Single-residue edits to a helical minibinder against an Oceanicoccus STAS/SEC14 domain-containing protein

The target is a STAS/SEC14 domain-containing protein from Oceanicoccus.

Target sequence: MAFKLEWSGKTVSCHWSGVVKGHDLVTANRLIHSDARFDDLRYMLFLMADIEQVDVTIEDVEKLAAMGIGAAKSNSSLRCATVSTDDDWYGLSSFYQMHMDEAAGPSWSLGLFKTREAAEEWLFDECFI

Starting binder sequence: NTRPYKNFVEFIARVYSKDPGKYSKESYASALNTGMKATRKAIKETKSEKERKELKEYLELLKELYEIIVG

Predicted structure:
């Protein structure tokens, strides 16, 4: 099992471990986007510091971006943070963000951080919301 | 199927051309390095010489984009 979801208030945290595959990312995002709590969700946190490997293709990221573009129309207030030290994940995340930003319609704020503390500080910063 | 790799090249080129300063050089470099790595893997794994030729062309375009944007 590559991930576990944890819902608390208006936050969903996704704890990743092992090999992260594209279908796991699609599944996690589908579960979150289809949840009854999604319309009131404000924060998404992907905790990937303990992963062994990223096995995700360009096609996987394009699919994830298409899902995110659709979901952002339903909830345009979401802030998303990822905690990782993996360079491959940084590249995939940058590509994903470009797709979200370049699409017509609302886009989410996406942050990339090396520590959970930095991610939460950015995610919950009330002064800039 | 080489279409995802062609789409990647065209997308990065388009994003940069529209607003070169929108993303940091680090963001472009990270995306391009990931794209080049994926393209090199596809070149090694494909069994089609037609596809391999196309993928090699896309890899060269990615290298050129990297030089323009990051270099």
């Amino acid at each position: 099992m590559a991930f576990k979801l944890e819902w608390s208030g208006k936050t969903v945290s996704c704890h990743w471990s092992g090999v992260v595959k594209g279908h796991d990312l699609v599944t996690a995002n589908r579960l979150i986007h289809s949840d009854a709590r999604f319309d009131d969700l404000r924060y998404m946190l992907f905790l990937m510091a303990d992963i062994e490997q990223v096995d995700v293709t360009i096609e996987d990221v394009e699919k994830l971006a298409a899902m995110g573009i659709g979901a952002a129309k339903s909830n345009s207030s979401l802030r998303c943070a990822t905690v990782s030290t993996d360079d491959d994940w940084y590249g995939l995340s940058s590509f994903y963000q470009m797709h979200m930003d370049e699409a017509a319609g609302p886009s989410w704020s996406l942050g990339l951080f090396k520590t959970r503390e930095a991610a939460e500080e950015w995610l919950f910063d009330e002064c800039f919301i | 199927n080489t279409r995802p790799y062609k789409n990647f090249v065209e997308f990065i080129a388009r994003v940069y051309s529209k607003d070169p300063g929108k993303y940091s050089k680090e963001s472009y470099a990270s995306a391009l390095n990931t794209g080049m790595k994926a393209t090199r893997k596809a070149i090694k794994e494909t069994k089609s010489e037609k596809e391999r030729k196309e993928l090699k062309e896309y890899l060269e375009l990615l290298k050129e984009l990297y030089e323009i944007i990051v270099g």

Every statement about binding below rests on a score computed for a modelled interface; the structures are models too, and nothing here has been measured.

Step 1. The edit is Asn7→Arg, in the binder's first helix. In the starting design, Asn7 makes only slight contact with the target's Glu62. Affinity after Asn7→Arg is predicted to stand above that of the starting design, so the edit is carried forward and the edited binder becomes the parent. In the model, Arg7 forms salt bridges with the target's Glu59 and Glu62. The likely reason is charge: asparagine is neutral, whereas arginine brings a positive group to an acidic patch of the target.

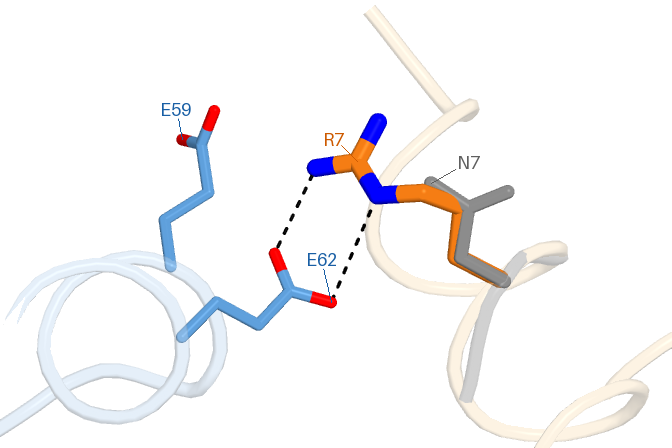
Close-up of Asn7→Arg, with the old side chain in gray, the new one in orange and the target's Glu59 and Glu62 in blue. Throughout, dashed lines are the polar contacts of just the one model drawn; the text goes by what most predictions agree on, which may be fewer bonds.

Step 2. The edit is Lys18→Met, further along the first helix. In the parent, Lys18 forms a salt bridge with the target's Glu102. Provided Lys18→Met is present, the binder's hold on the target is expected to stay about as it was, and the parent is unchanged. Met18 has no lasting contact with the target, so the salt bridge goes without a visible penalty. One possible reason is that the binder's Lys22 also pairs with Glu102, leaving that acid with a positive partner.

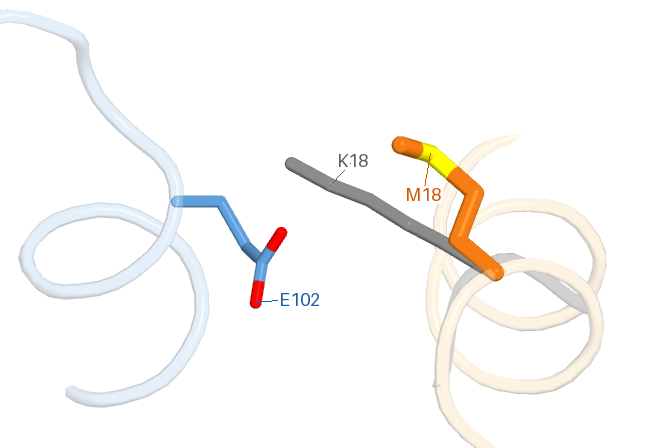
Close-up of Lys18→Met, with the target's Glu102 drawn.

Step 3. The edit is Phe11→Tyr, in the middle of the first helix. Phe11 of the parent lies against the target's Phe95, Met98, His99 and Glu102. Phe11→Tyr seems to diminish predicted affinity severely, and the edit is dropped. Tyr11 still touches Phe95, His99 and Glu102, and its side chain gains a hydrogen bond to the backbone of His99, but the contact with Met98 is gone. The two side chains differ by a single hydroxyl, so the probable cause is the cost of placing a polar group in a largely nonpolar contact, a cost that the new hydrogen bond does not appear to repay.

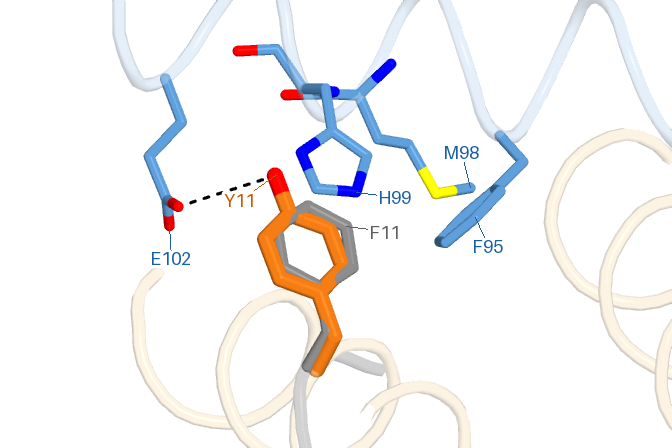
Close-up of Phe11→Tyr, with the target's Phe95, Met98, His99 and Glu102 drawn.

Step 4. The edit is Thr34→Trp, in the binder's second helix. Thr34 is a small side chain resting on the target's Gly91 and Leu92. Relative to the parent, Thr34→Trp makes the modelled interaction with the target stronger, and the edit is carried forward alongside Arg7. Trp34 keeps Gly91 and Leu92 and reaches Thr57, Ile58, Val61, Asp88 and Phe95 as well. Elsewhere, the binder's Pro4 now meets Ile58 and Lys37 lies against Asp88. The gain plausibly comes from size and nonpolar surface: tryptophan can cover a greasy region of the target that threonine is too small to reach.

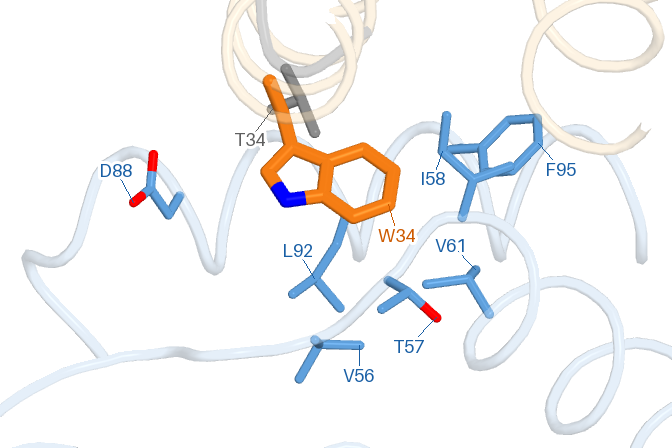
Close-up of Thr34→Trp, with the target's Val56, Thr57, Ile58, Val61, Asp88, Leu92 and Phe95 drawn.

Step 5. The edit is Lys22→Ile, in the loop between the two helices. Lys22 forms a salt bridge with the target's Glu102. Affinity after Lys22→Ile is predicted to stand level with that of the parent, which is retained. Ile22 finds no stable partner on the target. Around it, the binder's Arg14 takes up a salt bridge with Glu102, Tyr23 exchanges its hydrogen bond to Glu102 for one to Asp101, and Val15 loses its contact with Glu102. The arrival of Arg14 may offset the loss of the lysine, since one positive charge stands in for another.

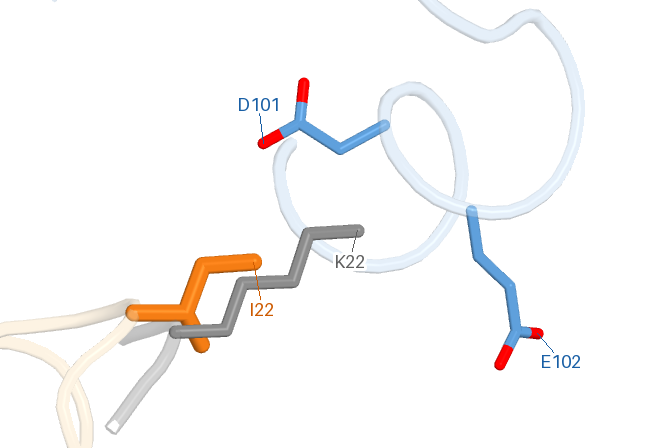
Close-up of Lys22→Ile, with the target's Asp101 and Glu102 drawn.

Step 6. The edit is Lys22→Leu, at the same loop position and again replacing the salt bridge to the target's Glu102 with a nonpolar side chain. Provided Lys22→Leu is present, the binder's hold on the target will, by prediction, be much the same; the parent stands. Leu22 has no firm contact of its own, and the surroundings rearrange as they do with isoleucine: Arg14 pairs with Glu102, Tyr23 bonds to Asp101 rather than Glu102, and Val15 comes away from Glu102. The same substitution of one positive charge for another is the likely explanation.

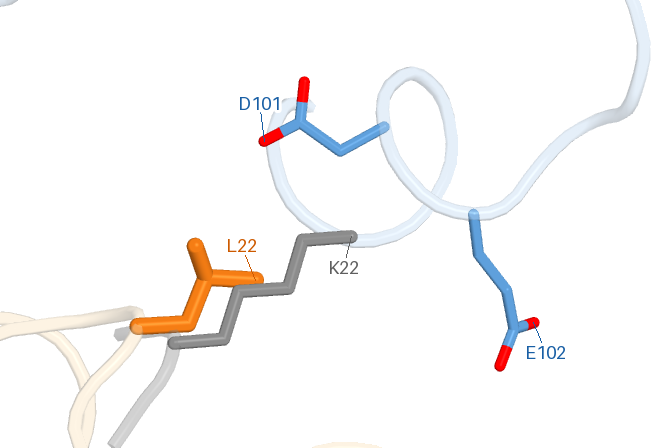
Close-up of Lys22→Leu, with the target's Asp101 and Glu102 drawn.

Step 7. The edit is Tyr5→Phe, near the start of the first helix. Tyr5 lies against the target's Ile58. Tyr5→Phe seems to leave predicted affinity intact, and the parent is kept. Phe5 maintains the contact with Ile58, although the binder's Ala38, on the second helix, no longer touches that residue. The aromatic ring is common to both side chains and is probably what matters here; the model shows no hydrogen bond from Tyr5 to the target that the edit could remove.

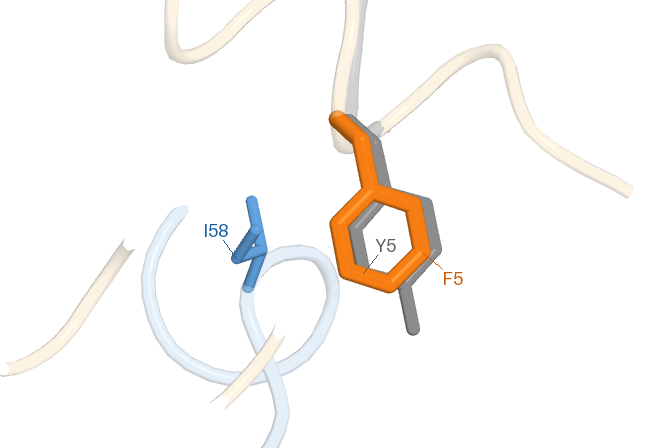
Close-up of Tyr5→Phe, with the target's Ile58 drawn.

Step 8. The edit is Arg7→Pro, which returns to the position changed in step 1. Arg7 in the current parent forms a salt bridge with the target's Glu62. Relative to the parent, Arg7→Pro makes the predicted interaction with the target much weaker, and the edit is discarded. Pro7 makes no durable contact. The binder's Ile12 gains contact with Phe95, and Tyr23 gains a hydrogen bond to Asp101, but neither seems to compensate. Besides removing the charge, proline fits poorly within most helices, and that may account for much of the drop.

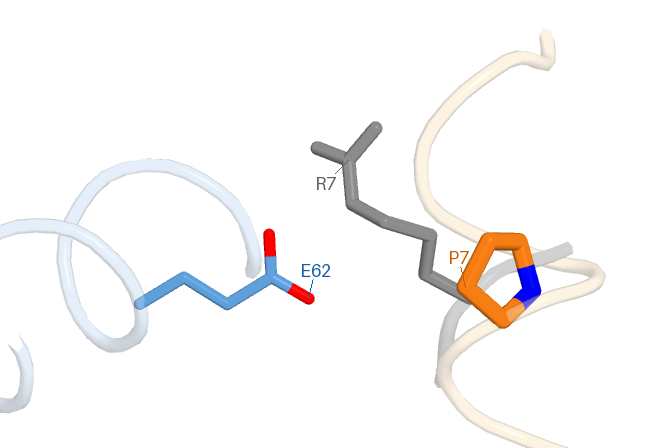
Close-up of Arg7→Pro, with the target's Glu62 drawn.

Step 9. The edit is Trp34→Ala, at the second-helix position changed in step 4. Trp34 covers the target's Thr57, Ile58, Val61, Asp88, Gly91, Leu92 and Phe95. Affinity after Trp34→Ala is predicted to stand below that of the parent, so tryptophan stays. Ala34 touches only Gly91 and Leu92, and the binder's Pro4 loses its contact with Ile58. This mirrors step 4 and points to the same inference, that a small side chain leaves nonpolar target surface uncovered.

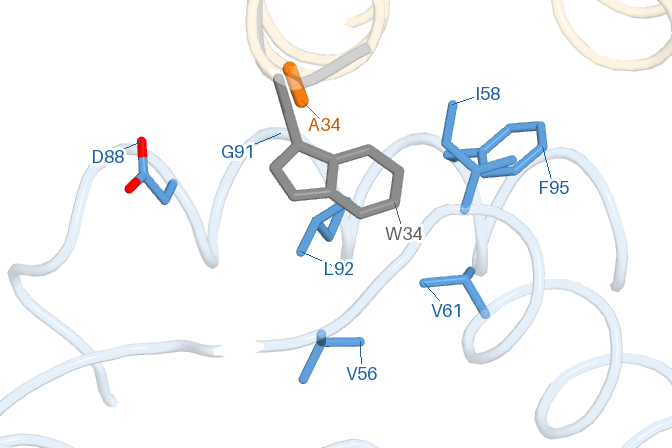
Close-up of Trp34→Ala, with the target's Val56, Ile58, Val61, Asp88, Gly91, Leu92 and Phe95 drawn.

Step 10. The edit is Ser30→Asn, in the second helix. Ser30 makes only glancing contact with the target's Tyr90, Gly91 and Ser94. Provided Ser30→Asn is present, the binder's grip on the target is expected to hold, neither better nor worse, and the parent remains. Asn30 settles against Tyr90, and the neighboring Ala31 of the binder gains contact with Phe95. These additions do not register in the prediction, perhaps because one small polar side chain replaces another.

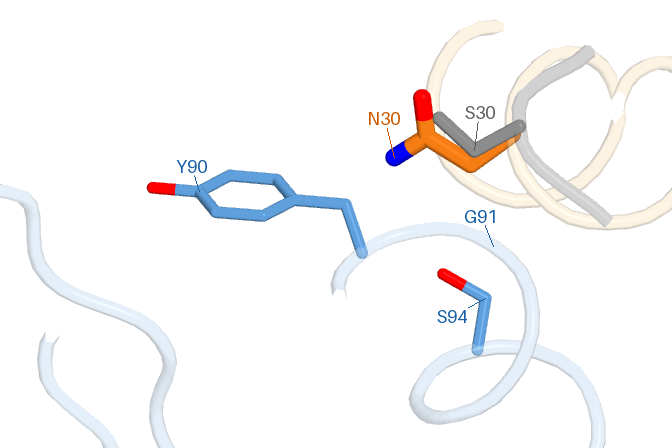
Close-up of Ser30→Asn, with the target's Tyr90, Gly91 and Ser94 drawn.

Step 11. The edit is Tyr23→Asp, in the loop. Tyr23 lies against the target's Met98 and Asp101 and has a hydrogen bond to Glu102. Tyr23→Asp seems to diminish predicted affinity by a wide margin, and the parent is kept. Asp23 has no settled contact, and the whole binder shifts on the target: Pro4 leaves Ile58 and Glu59, and Tyr5 leaves Ile58, while Phe8 meets His99, Phe11 meets Asp101 and Ile12 meets Met98. The edit removes an aromatic ring and also places a negative charge near acidic Asp101 and Glu102. Either change could contribute, and this edit cannot separate them.

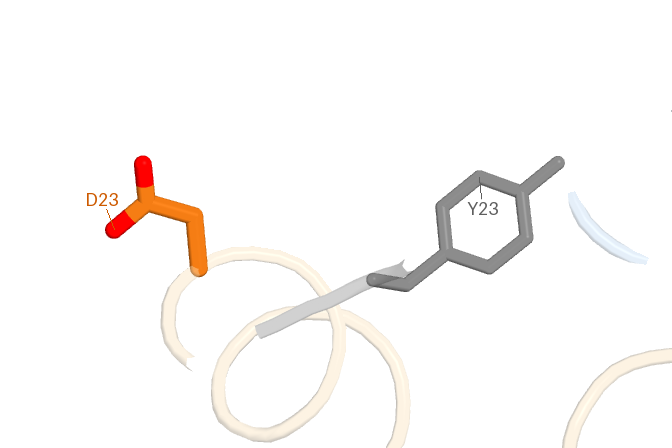
Close-up of Tyr23→Asp, with the old binder laid onto the new pose and no target residue close enough to be drawn.

Step 12. The edit is Lys37→Arg, in the second helix. Lys37 lies against the target's Asp88 and forms a salt bridge with it. Relative to the parent, Lys37→Arg makes the modelled interaction with the target neither stronger nor weaker, and the parent is unchanged. Arg37 retains the salt bridge with Asp88 but not the closer packing. Because both side chains are long and positively charged, a neutral result is unsurprising.

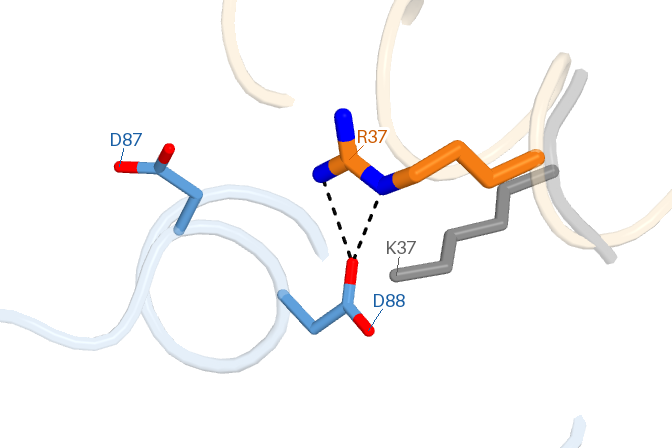
Close-up of Lys37→Arg, with the target's Asp87 and Asp88 drawn.

Step 13. The edit is Ala31→Val, in the second helix. Ala31 only grazes the target's Gly91, Ser94 and Phe95. Affinity after Ala31→Val is predicted to stand level with that of the parent, which is retained. Val31 makes firmer contact with Ser94 and Phe95 and adds Met98, while Pro4, on the first helix, loses Ile58. The bulkier nonpolar side chain finds more to touch, but the loss at Pro4 may cancel the benefit.

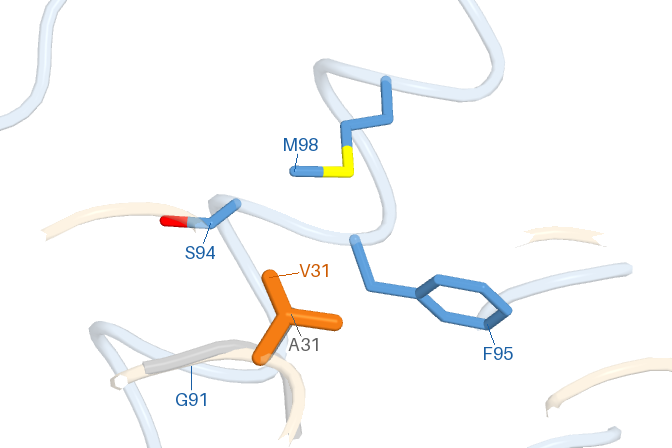
Close-up of Ala31→Val, with the target's Gly91, Ser94, Phe95 and Met98 drawn.

Step 14. The edit is Lys37→Glu, which reverses the charge at the position tested in step 12. Lys37 forms its salt bridge with the target's Asp88. Provided Lys37→Glu is present, the binder's hold on the target is predicted to remain about the same, and the parent stands. Glu37 makes no persistent contact, as expected for two negative side chains, and Ala38 loses Ile58. The contacts alone would suggest a penalty, and they do not explain why none is predicted. The salt bridge to Asp88 apparently counts for little.

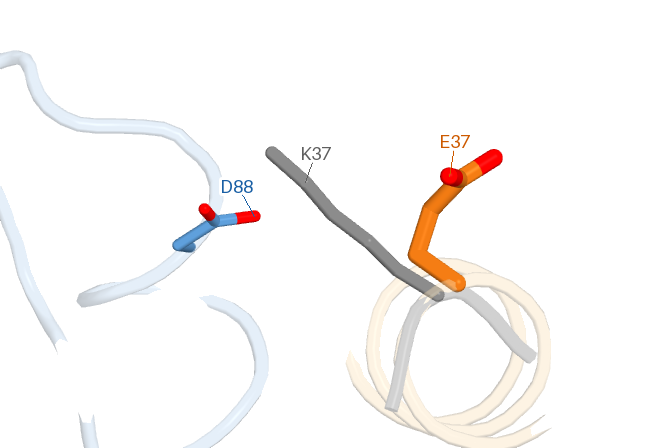
Close-up of Lys37→Glu, with the target's Asp88 drawn.

Step 15. The edit is Ser30→Asp, again at the second-helix serine that lightly touches the target's Tyr90, Gly91 and Ser94. Ser30→Asp seems to leave predicted affinity intact, and the parent does not change. Asp30 lies against Tyr90, while the binder's Ala38 gives up Ile58. The modelled contacts of Asp30 include no acidic target residue, which may be why its negative charge is tolerated.

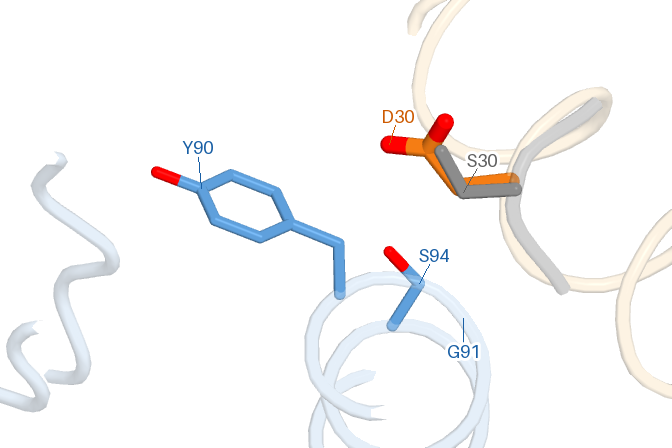
Close-up of Ser30→Asp, with the target's Tyr90, Gly91 and Ser94 drawn.

Step 16. The edit is Ser30→Ala, which strips the hydroxyl from the same serine and its light contacts with the target's Tyr90, Gly91 and Ser94. Relative to the parent, Ser30→Ala makes the computed interaction with the target neither stronger nor weaker, and serine is kept. Ala30 rests on Tyr90, and Ala31 gains Phe95, as with asparagine. The serine hydroxyl therefore seems dispensable.

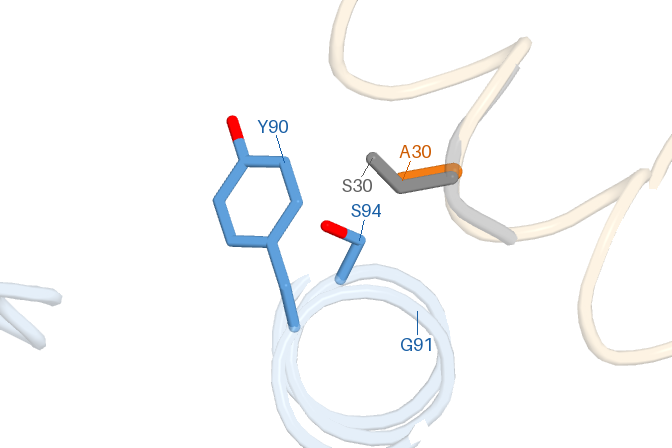
Close-up of Ser30→Ala, with the target's Tyr90, Gly91 and Ser94 drawn.

Step 17. The edit is Arg7→Tyr, in the first helix. Arg7 holds the target's Glu62 by a salt bridge. Affinity after Arg7→Tyr is predicted to stand level with that of the parent, and arginine is retained. Tyr7 works differently: it lies against Glu62, Phe95 and His99 and has a hydrogen bond to His99. Meanwhile, the binder's Arg3 forms salt bridges with Glu59 and Glu62. Aromatic contact, together with a positive charge supplied from nearby, may make up for the lost arginine.

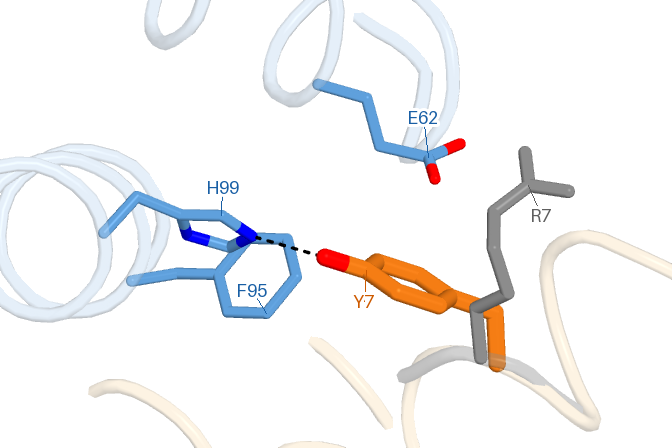
Close-up of Arg7→Tyr, with the target's Glu62, Phe95 and His99 drawn.

Step 18. The edit is Ile12→Val, in the first helix. Ile12 has marginal contact with the target's Phe95 and Met98. Provided Ile12→Val is present, the binder's hold on the target should, by prediction, stay as it is, and the parent is unchanged. Val12 has no consistent target contact, and Tyr23 gains a hydrogen bond to Asp101. Valine is only slightly smaller than isoleucine, and there was little contact to lose.

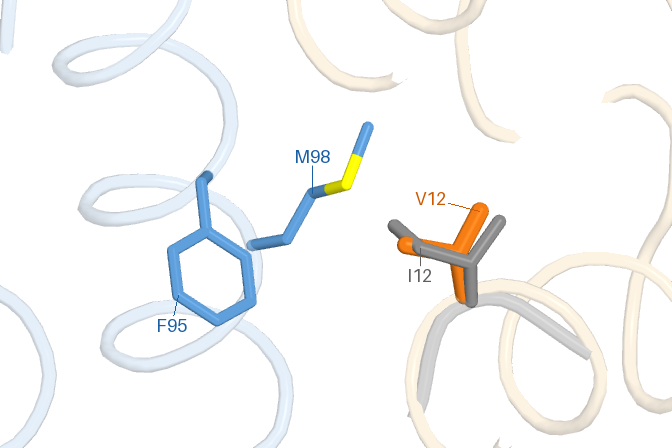
Close-up of Ile12→Val, with the target's Phe95 and Met98 drawn.

Step 19. The edit is Pro4→Ser, at the beginning of the first helix. Pro4 lies against the target's Ile58 and Glu59. Pro4→Ser seems to leave predicted affinity intact, and the parent is kept. Ser4 touches the same two residues, which is consistent with the neutral result: at this edge, a small side chain of either kind appears to suffice.

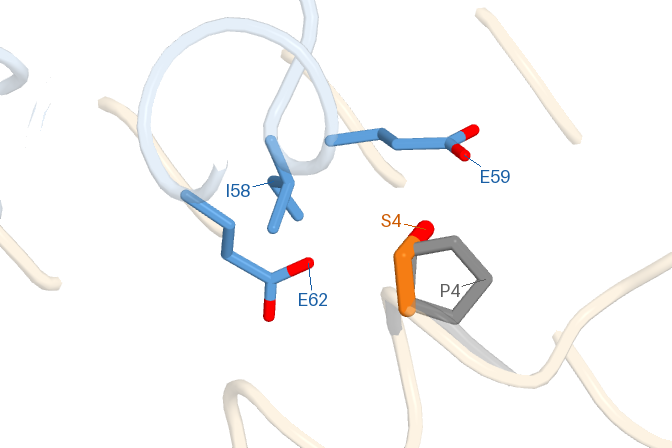
Close-up of Pro4→Ser, with the target's Ile58, Glu59 and Glu62 drawn.

The best design overall is therefore the parent left by step 4, which carries Asn7→Arg/Thr34→Trp. Its predicted affinity is far above that of the starting binder, and its interface is modelled with confidence.

Final binder sequence: NTRPYKRFVEFIARVYSKDPGKYSKESYASALNWGMKATRKAIKETKSEKERKELKEYLELLKELYEIIVG

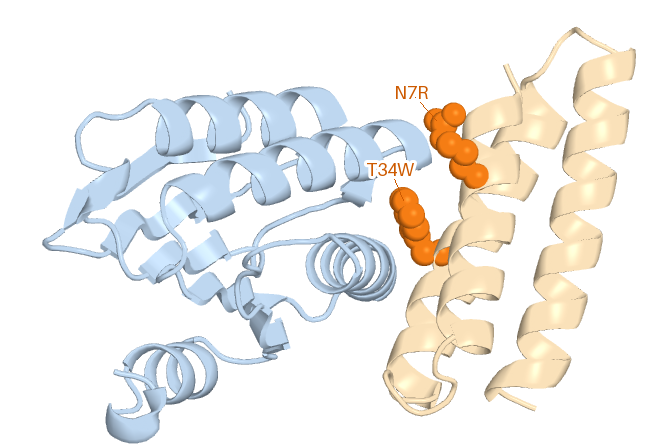
The whole final complex, with the target in pale blue, the binder in pale orange and the side chains that differ from the start as orange spheres.

What this target wants from a binder. The predictions favor a nonpolar, partly aromatic core with positive charge at its edge. At binder position 34, a large aromatic side chain is preferred: tryptophan spans the target's Ile58, Val61, Leu92 and Phe95, and both threonine and alanine fare worse. Position 11 favors phenylalanine against Phe95 and Met98; even the added hydroxyl of tyrosine is predicted to be very costly. Position 23 favors tyrosine beside Met98, Asp101 and Glu102. Aspartate is strongly disfavored there, though whether through lost aromaticity or added charge remains open.

At position 7, arginine suits the acidic pair Glu59 and Glu62 better than asparagine does. Tyrosine serves equally well in the model, with Arg3 supplying the charge, while proline should be avoided. Other salt bridges look replaceable: Lys18, Lys22 and Lys37 can each be exchanged singly for an uncharged or, at position 37, an acidic residue without predicted loss. Losing them together is untested.

Positions 4, 5, 12, 30 and 31 also tolerate the substitutions tried, so they offer room for other design needs more than a route to tighter predicted binding. Phe8, Val15, Tyr28, Ala38 and Lys41 touch the target in the final model but were never varied, and their importance remains unknown. The broad lesson is that new contacts alone do not guarantee a predicted gain; the gains seen here came from filling a nonpolar surface with a large side chain and from placing a positive charge by a cluster of acids.